# Fitting a nanobody to a Ryr domain

The target is a ryanodine receptor Ryr domain-containing protein from Hyphomonadaceae, possibly just one domain of it. The site spans several helices and neighbouring loops, with a mix of charged and nonpolar side chains.

Target sequence: MDDAKLTAIARTVHEAMRGWVKAHDGTATPAWANAPKWMKDSSRESVLFAINNPDAPHSAQHDQWMEQKKRDGWTFGKTKDADKKTHPMLIPYDELPEFEQRKDAIVKALALSLSKPL

Starting nanobody: QVQLQESGGGLVQPGGSLRLSCAASGDSFDRLMMGWYRQAPGHQRELVAVKGRRSFAAYTESVKGRFTISRDNARKMVYLQMNSLKPEDTAVYYCNAVRMTSYWSDSPPEEYWGQGTQVTVSS

Predicted complex (target, then binder):
């Protein structure tokens, strides 16, 4: 899959999740055009992970993200804090609200569907 | 929104036990990280325990092995079982809830507090 197609899928996933989060709790997320590089890269990596692991459980991306954060010295904390390296989502997948678990399932479904030839 | 109401505080002798209760009302209880904080006179409010919606729990060091947080999602209740109480545990205990935010969001997490319940450990 070429890089332009991967980016187009990642943008679509990002915008879908932005709308989903806003509809559920009113939380604002930057539009793709204004999103920082780390956010665009995270979306691209999530899409690529889903495409390369179609049979993996829905928890797989969260588990990998948690493993990477722990390797980088991050721990659980009630707030996101880059200086202290704490994050409230550094908990087991089954502890995440069902809203968050459904988000992961939707990301995978979009990535797999959009990666297929028309 | 979420409203929190604590109960179960009181006066107890050292070595005794108390069970605090927190009733939550409102929607989205399953999206909340629940917790207990305490504040002694002249001190900053400090975390005592947090409870996820399933098995996750974490405690401040000074209460490990003595306090147990538990949660009943069907009744929207959170409990703090406090055993082997010490005079140093004397404080106002606050129920706390934090709505879990998506890691896609820059907004501060929504946080809710009860009014507190007094626990006094005195001989």
């Amino acid at each position: 899959m070429d890089d332009a197609k991967l980016t187009a899928i990642a943008r679509t996933v990002h915008e879908a999740m932005r709308g989903w989060v806003k509809a559920h709790d009113g939380t604002a997320t930057p539009a793709w055009a204004n999103a920082p590089k780390w956010m665009k890269d995270s979306s691209r990596e999530s899409v690529l992970f889903a495409i390369n692991n179609p049979d993996a459980p829905h928890s797989a991306q969260h588990d990998q993200w948690m493993e990477q954060k722990k390797r980088d010295g991050w721990t659980f904390g009630k707030t996101k804090d880059a200086d202290k390296k704490t994050h409230p989502m550094l908990i087991p997948y089954d502890e995440l609200p069902e809203f968050e678990q459904r988000k992961d399932a939707i990301v995978k479904a979009l990535a797999l569907s959009l990666s297929k030839p028309l | 929104q979420v409203q929190l109401q604590e109960s179960g505080g009181g006066l107890v002798q050292p070595g005794g036990s108390l069970r605090l209760s927190c009733a939550a009302s409102g929607d989205s209880f399953d999206r909340l990280m629940m917790g207990w904080y305490r504040q002694a006179p002249g001190h900053q409010r400090e975390l005592v325990a947090v409870k996820g919606r399933r098995s996750f729990a974490a405690y401040t060091e000074s209460v490990k092995g003595r306090f147990t947080i538990s949660r009943d999602n069907a009744r929207k209740m959170v409990y703090l079982q406090m055993n082997s109480l010490k005079p140093e545990d004397t404080a106002v205990y606050y129920c706390n809830a934090v709505r879990m935010t998506s890691y896609w969001s820059d907004s501060p997490p929504e946080e809710y507090w009860g009014q507190g319940t007094q626990v006094t450990v005195s001989s």

Residues are numbered sequentially along each chain, not by an antibody scheme. All structures and outcomes here are computed; none is measured. Each trial mutates the baseline, the best binder so far.

## CDR2 and the target's E95

What happens with G52A in CDR2?

Prediction: It scores far above the start and becomes the baseline. The starting binder cannot be placed reliably, whereas A52 now rests against target E95. The added methyl may both fill space and steady the loop.

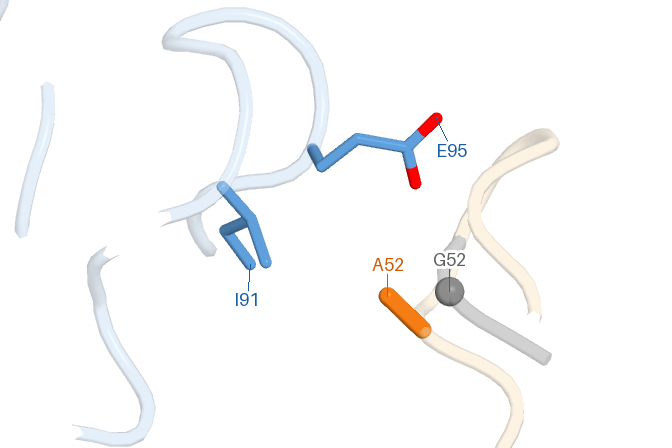
G52A near target I91 and E95, with the old side chain gray, the new one orange and target residues blue. Here and below, any dashes link polar atoms that lie close in one sampled model; the description keeps to bonds found in a majority of the models.

What about A52V, together with S107L in CDR3?

Prediction: The pair greatly underperforms in silico and is dropped. V52 adds contact with target I91, while L107 trades a hydrogen bond to the target's A28 backbone for packing on W38 and M39. Crowding or the lost bond could be responsible.

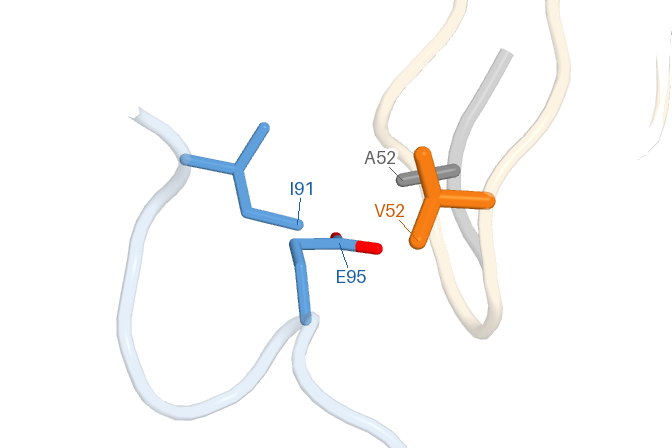
A52V beside target I91 and E95.

## CDR3 and its neighbours across the site

How do M100L and P109F fare in CDR3?

Prediction: The modelled interaction gets stronger, and both are kept. L100 retains target M89 and P97 and adds P88. Where proline only grazed target T79, F109 lies against K80. Either may help by burying more nonpolar surface.

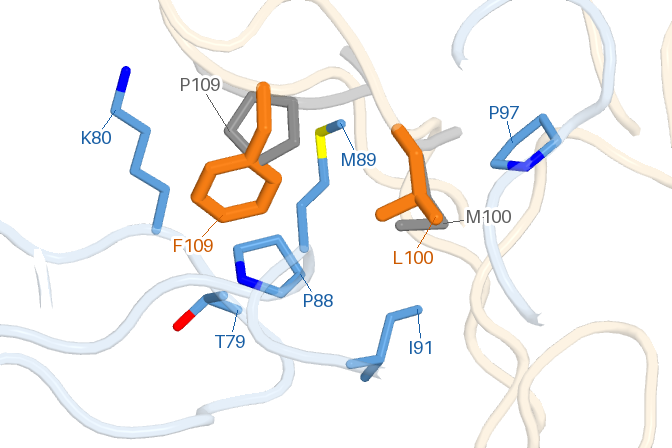
M100L and P109F among target T79, K80, P88, M89 and P97.

Suppose CDR1 takes R31K while L100M restores methionine?

Prediction: This scores below the baseline and is discarded. R31's salt bridges to target D25 and E100 give way to a hydrogen bond with H24, and M100 loses target P88. Both losses plausibly cost something.

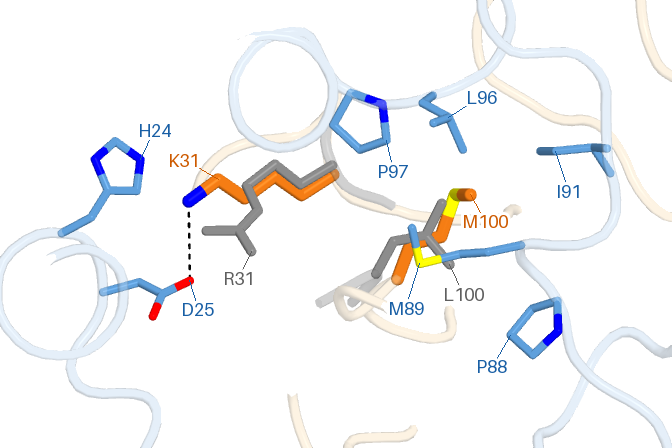
R31K and L100M with target H24, D25, P88, M89 and P97.

What does Y103S do in CDR3?

Prediction: It is far inferior by the score, so tyrosine stays. Y103 hydrogen-bonds to target H62 and D104 and packs against W65 and M89. Serine keeps only W65, probably being too short to reach the polar partners.

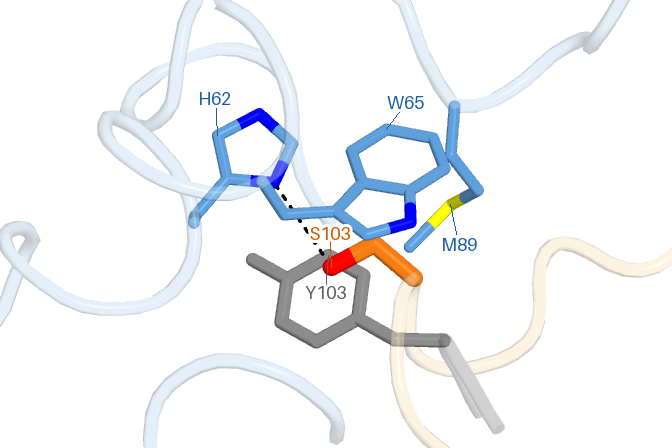
Y103S near target H62, W65 and M89, with the old binder laid onto the new pose.

And D106I with S107Y, further along the loop?

Prediction: The modelled interaction gets much weaker, and neither is kept. I106 adds target W38 to its P30 and M39 contacts, and Y107 reaches target V21 and T29. However, binder Y103 loses its bond to target D104 and its contact with M89, suggesting that the added bulk displaces the loop.

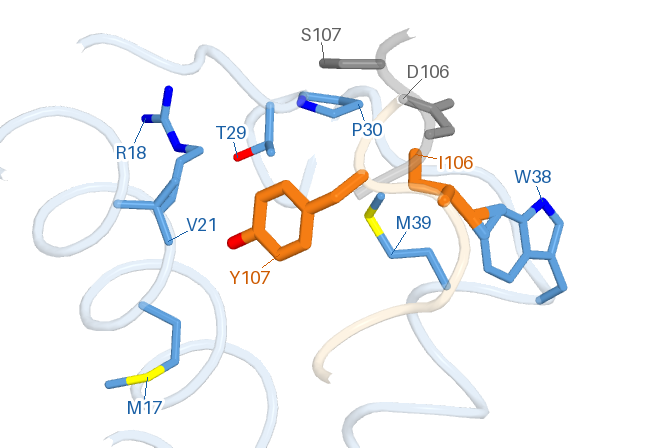
D106I and S107Y among target V21, T29, P30, W38 and M39.

How does the loop respond to S105P?

Prediction: It underperforms in silico, leaving the baseline unchanged. S105 hydrogen-bonds to the target's A28 backbone and, through its own backbone, to K80. Proline instead meets target W65 and H87, and binder Y103 leaves W65 and M89. The rigid ring, lacking a backbone NH, may reshape the loop.

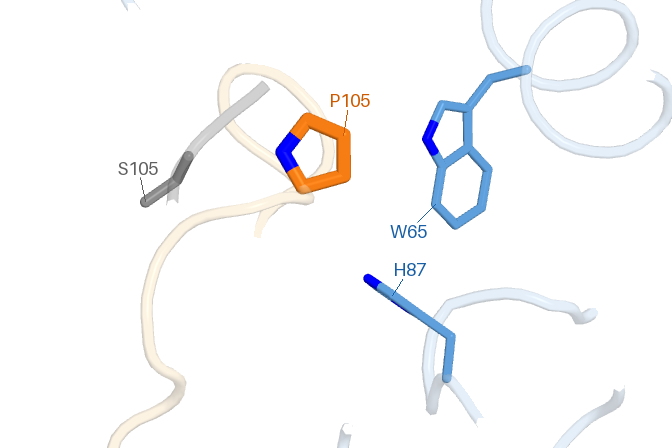
S105P near target W65 and H87, with the old binder laid onto the new pose.

What follows from R53K in CDR2 plus Y103R?

Prediction: The pair is superior by the score and forms the new baseline. K53 keeps the bond to the target's L96 backbone, leaves P97 and engages E95. R103 preserves tyrosine's contacts with target H62, W65 and M89 while forming salt bridges to E100 and D104. Arginine looks well matched to these acids, though the mutations are not tested separately.

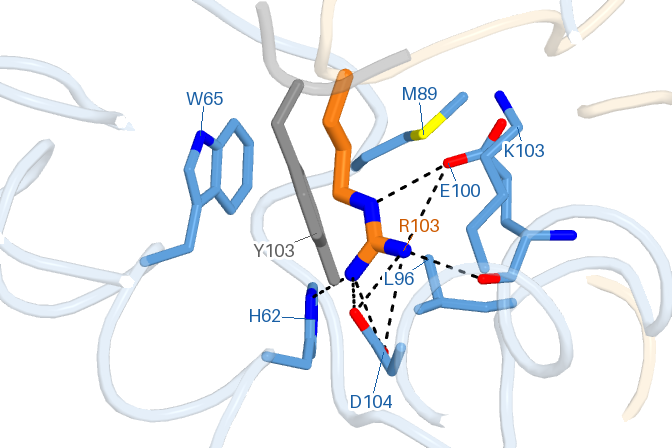
Y103R among target H62, W65, M89, E100 and D104.

Next door in CDR3, what does S102D bring?

Prediction: It outperforms the baseline in silico and is carried forward. Serine only brushes the target, but aspartate packs against target V21 and forms a salt bridge with K103. That attraction apparently outweighs the nearby negative charge of target E100.

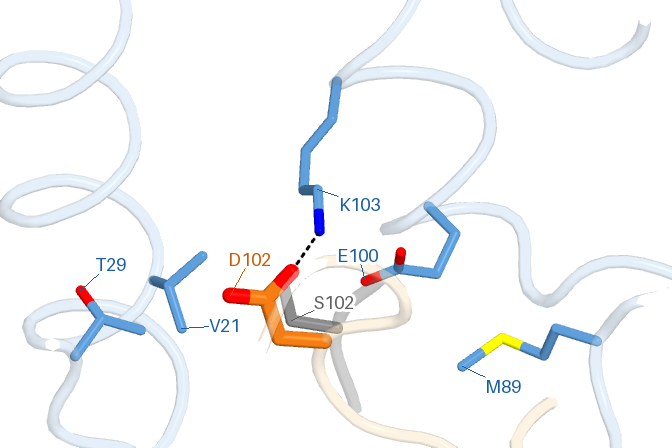
S102D with target V21, E100 and K103.

What if R103M and D106M come together?

Prediction: They score far below the baseline and are rejected. M103 loses arginine's salt bridges and hydrogen bonds, ending up in faint contact with target W38, M39, S42 and S46. M106 adds target P30 to W38 and M39. Losing the charged anchor is a likely cause, though position 106 may contribute.

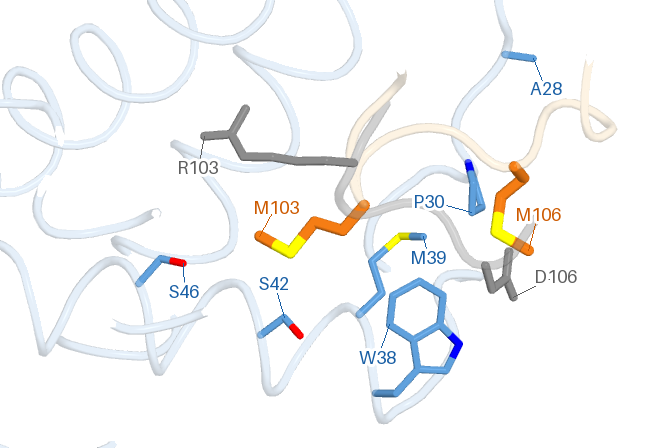
R103M and D106M near target P30, W38, M39, S42 and S46, with the old binder laid onto the new pose.

Where does S105G leave the design?

Prediction: It scores about level with the baseline, which keeps serine. Glycine retains the backbone hydrogen bond to target K80. Taken with the proline result, this suggests that the backbone matters more here than the hydroxyl.

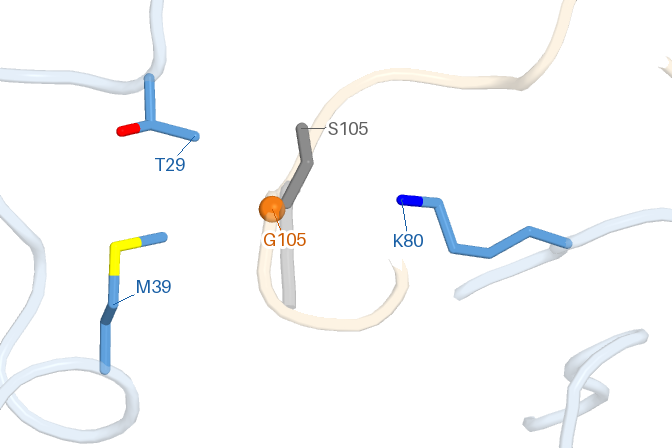
S105G near target T29, M39 and K80.

## CDR2 and the target's F76

What is the effect of V50N in CDR2?

Prediction: The design is far inferior by the score, so valine stays. V50 packs against target F76 and K78; with asparagine, no reliable binding arrangement emerges. A polar amide probably suits this nonpolar contact poorly.

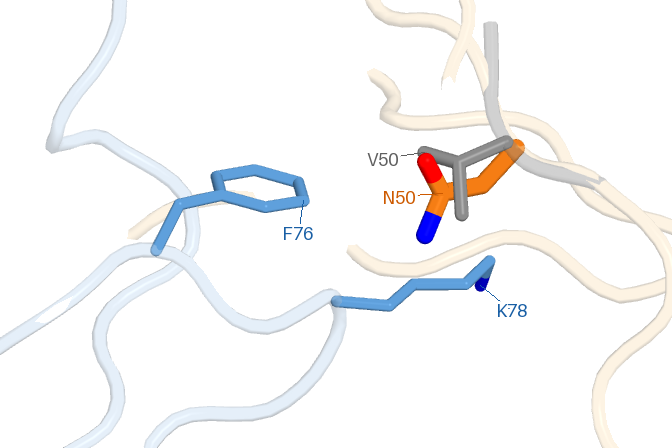
V50N near target F76 and K78, with the variant laid onto the earlier design's pose.

## CDR3 around the target's W65

How does R103F compare?

Prediction: The modelled interaction gets much weaker, and arginine remains. Phenylalanine still packs against target W65 and M89 but gives up the bonds to H62, H87, E100 and D104. Binder W104 also loses target W65 and K103. Packing alone appears insufficient at position 103.

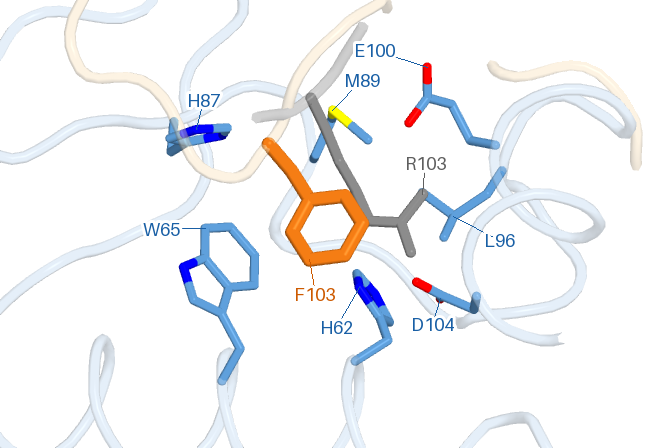
R103F among target H62, W65, M89, E100 and D104.

And W104R, one position along?

Prediction: The design is essentially unchanged by the score, and tryptophan is retained. W104 packs against target M17, W65, K103 and V107. Arginine keeps W65 and hydrogen-bonds to target S42 and S46, which may offset the lost packing.

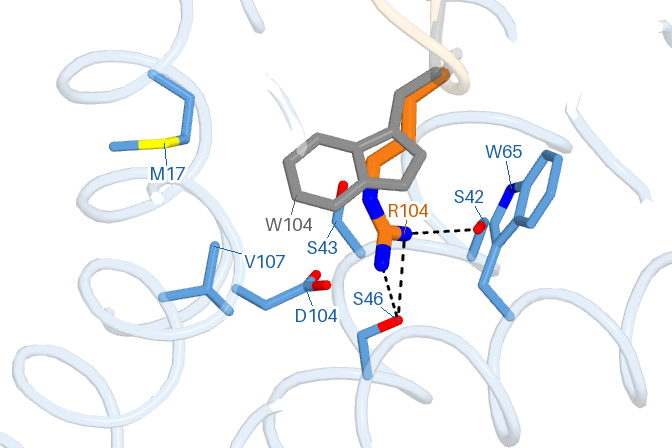
W104R with target M17, S42, S46, W65 and V107.

## Along the target loop from F76 to P97

What comes of F56W in CDR2 with L100Y in CDR3?

Prediction: The pair greatly underperforms in silico and is set aside. Both keep their contacts, with W56 adding target P92 and Y100 adding I91. Yet binder D30 and K53 lose hydrogen bonds to target E98 and E95, respectively. One or both larger rings may push their neighbours out of place.

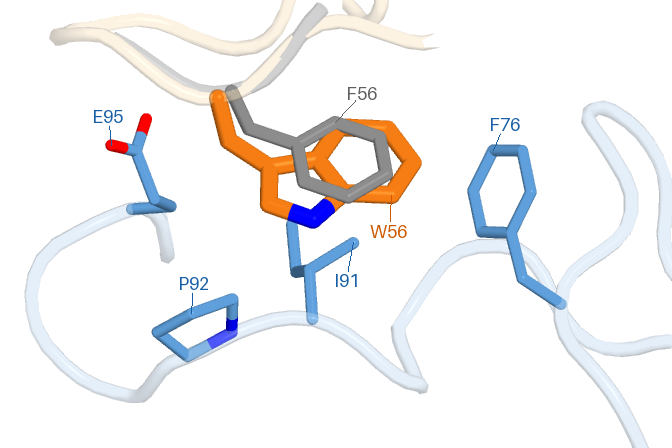
F56W beside target F76, I91, P92 and E95.

What does V98L do at the base of CDR3?

Prediction: It scores roughly the same, so the baseline stands. Leucine keeps target K78 and adds P88. Binder E111 gains a salt bridge to K78 while binder Y37 loses contact with it, perhaps an even trade.

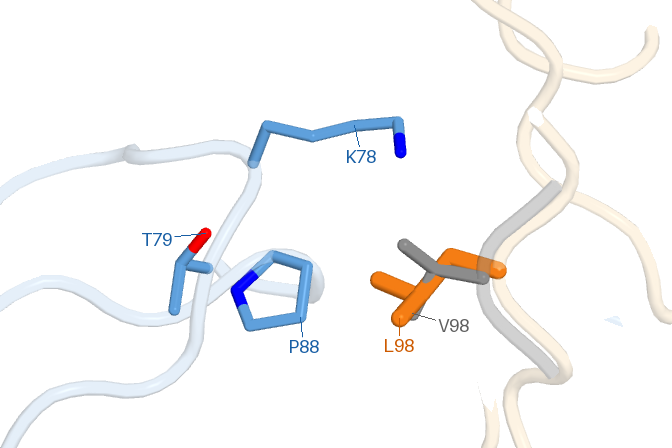
V98L near target K78, T79 and P88.

## What this target wants

The best design carries G52A, R53K, M100L, S102D, Y103R and P109F. It scores far above the start, with a confidently predicted interface.

Final nanobody: QVQLQESGGGLVQPGGSLRLSCAASGDSFDRLMMGWYRQAPGHQRELVAVKAKRSFAAYTESVKGRFTISRDNARKMVYLQMNSLKPEDTAVYYCNAVRLTDRWSDSPFEEYWGQGTQVTVSS

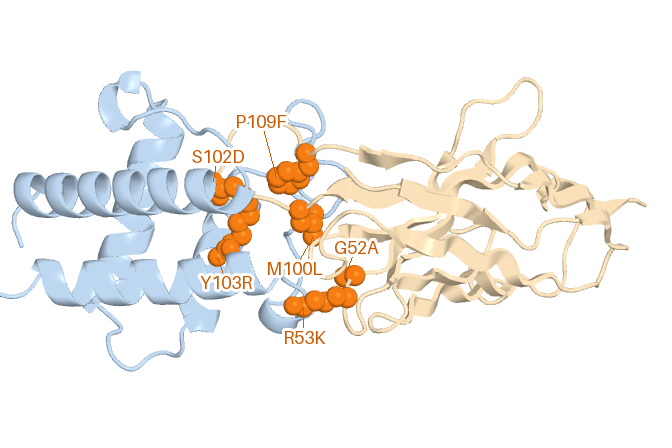
The final complex, with the target pale blue, the binder pale orange and side chains that differ from the start as orange spheres.

In CDR2, the predictions favor a small alanine at 52 against target E95, which binder residues 53 to 56 grip with backbone hydrogen bonds. Nonpolar V50 and F56 cover target F76.

In CDR3, they favor a long side chain at 103 that both packs on target W65 and M89 and bonds to polar partners, ideally arginine facing E100 and D104. An acid at 102 complements target K103. Binder L100 and F109, introduced together, cover target P88 and M89, while binder R31 and R99 pair with target D25. Positions 98, 104 and 105 tolerate leucine, arginine and glycine, respectively.

The predictions argue against asparagine at 50, proline at 105, and a short or purely nonpolar residue at 103. Added bulk at 52, 56, 100, 106 or 107 also deserves caution: although tested only in pairs, it adds contacts while the modelled interaction weakens.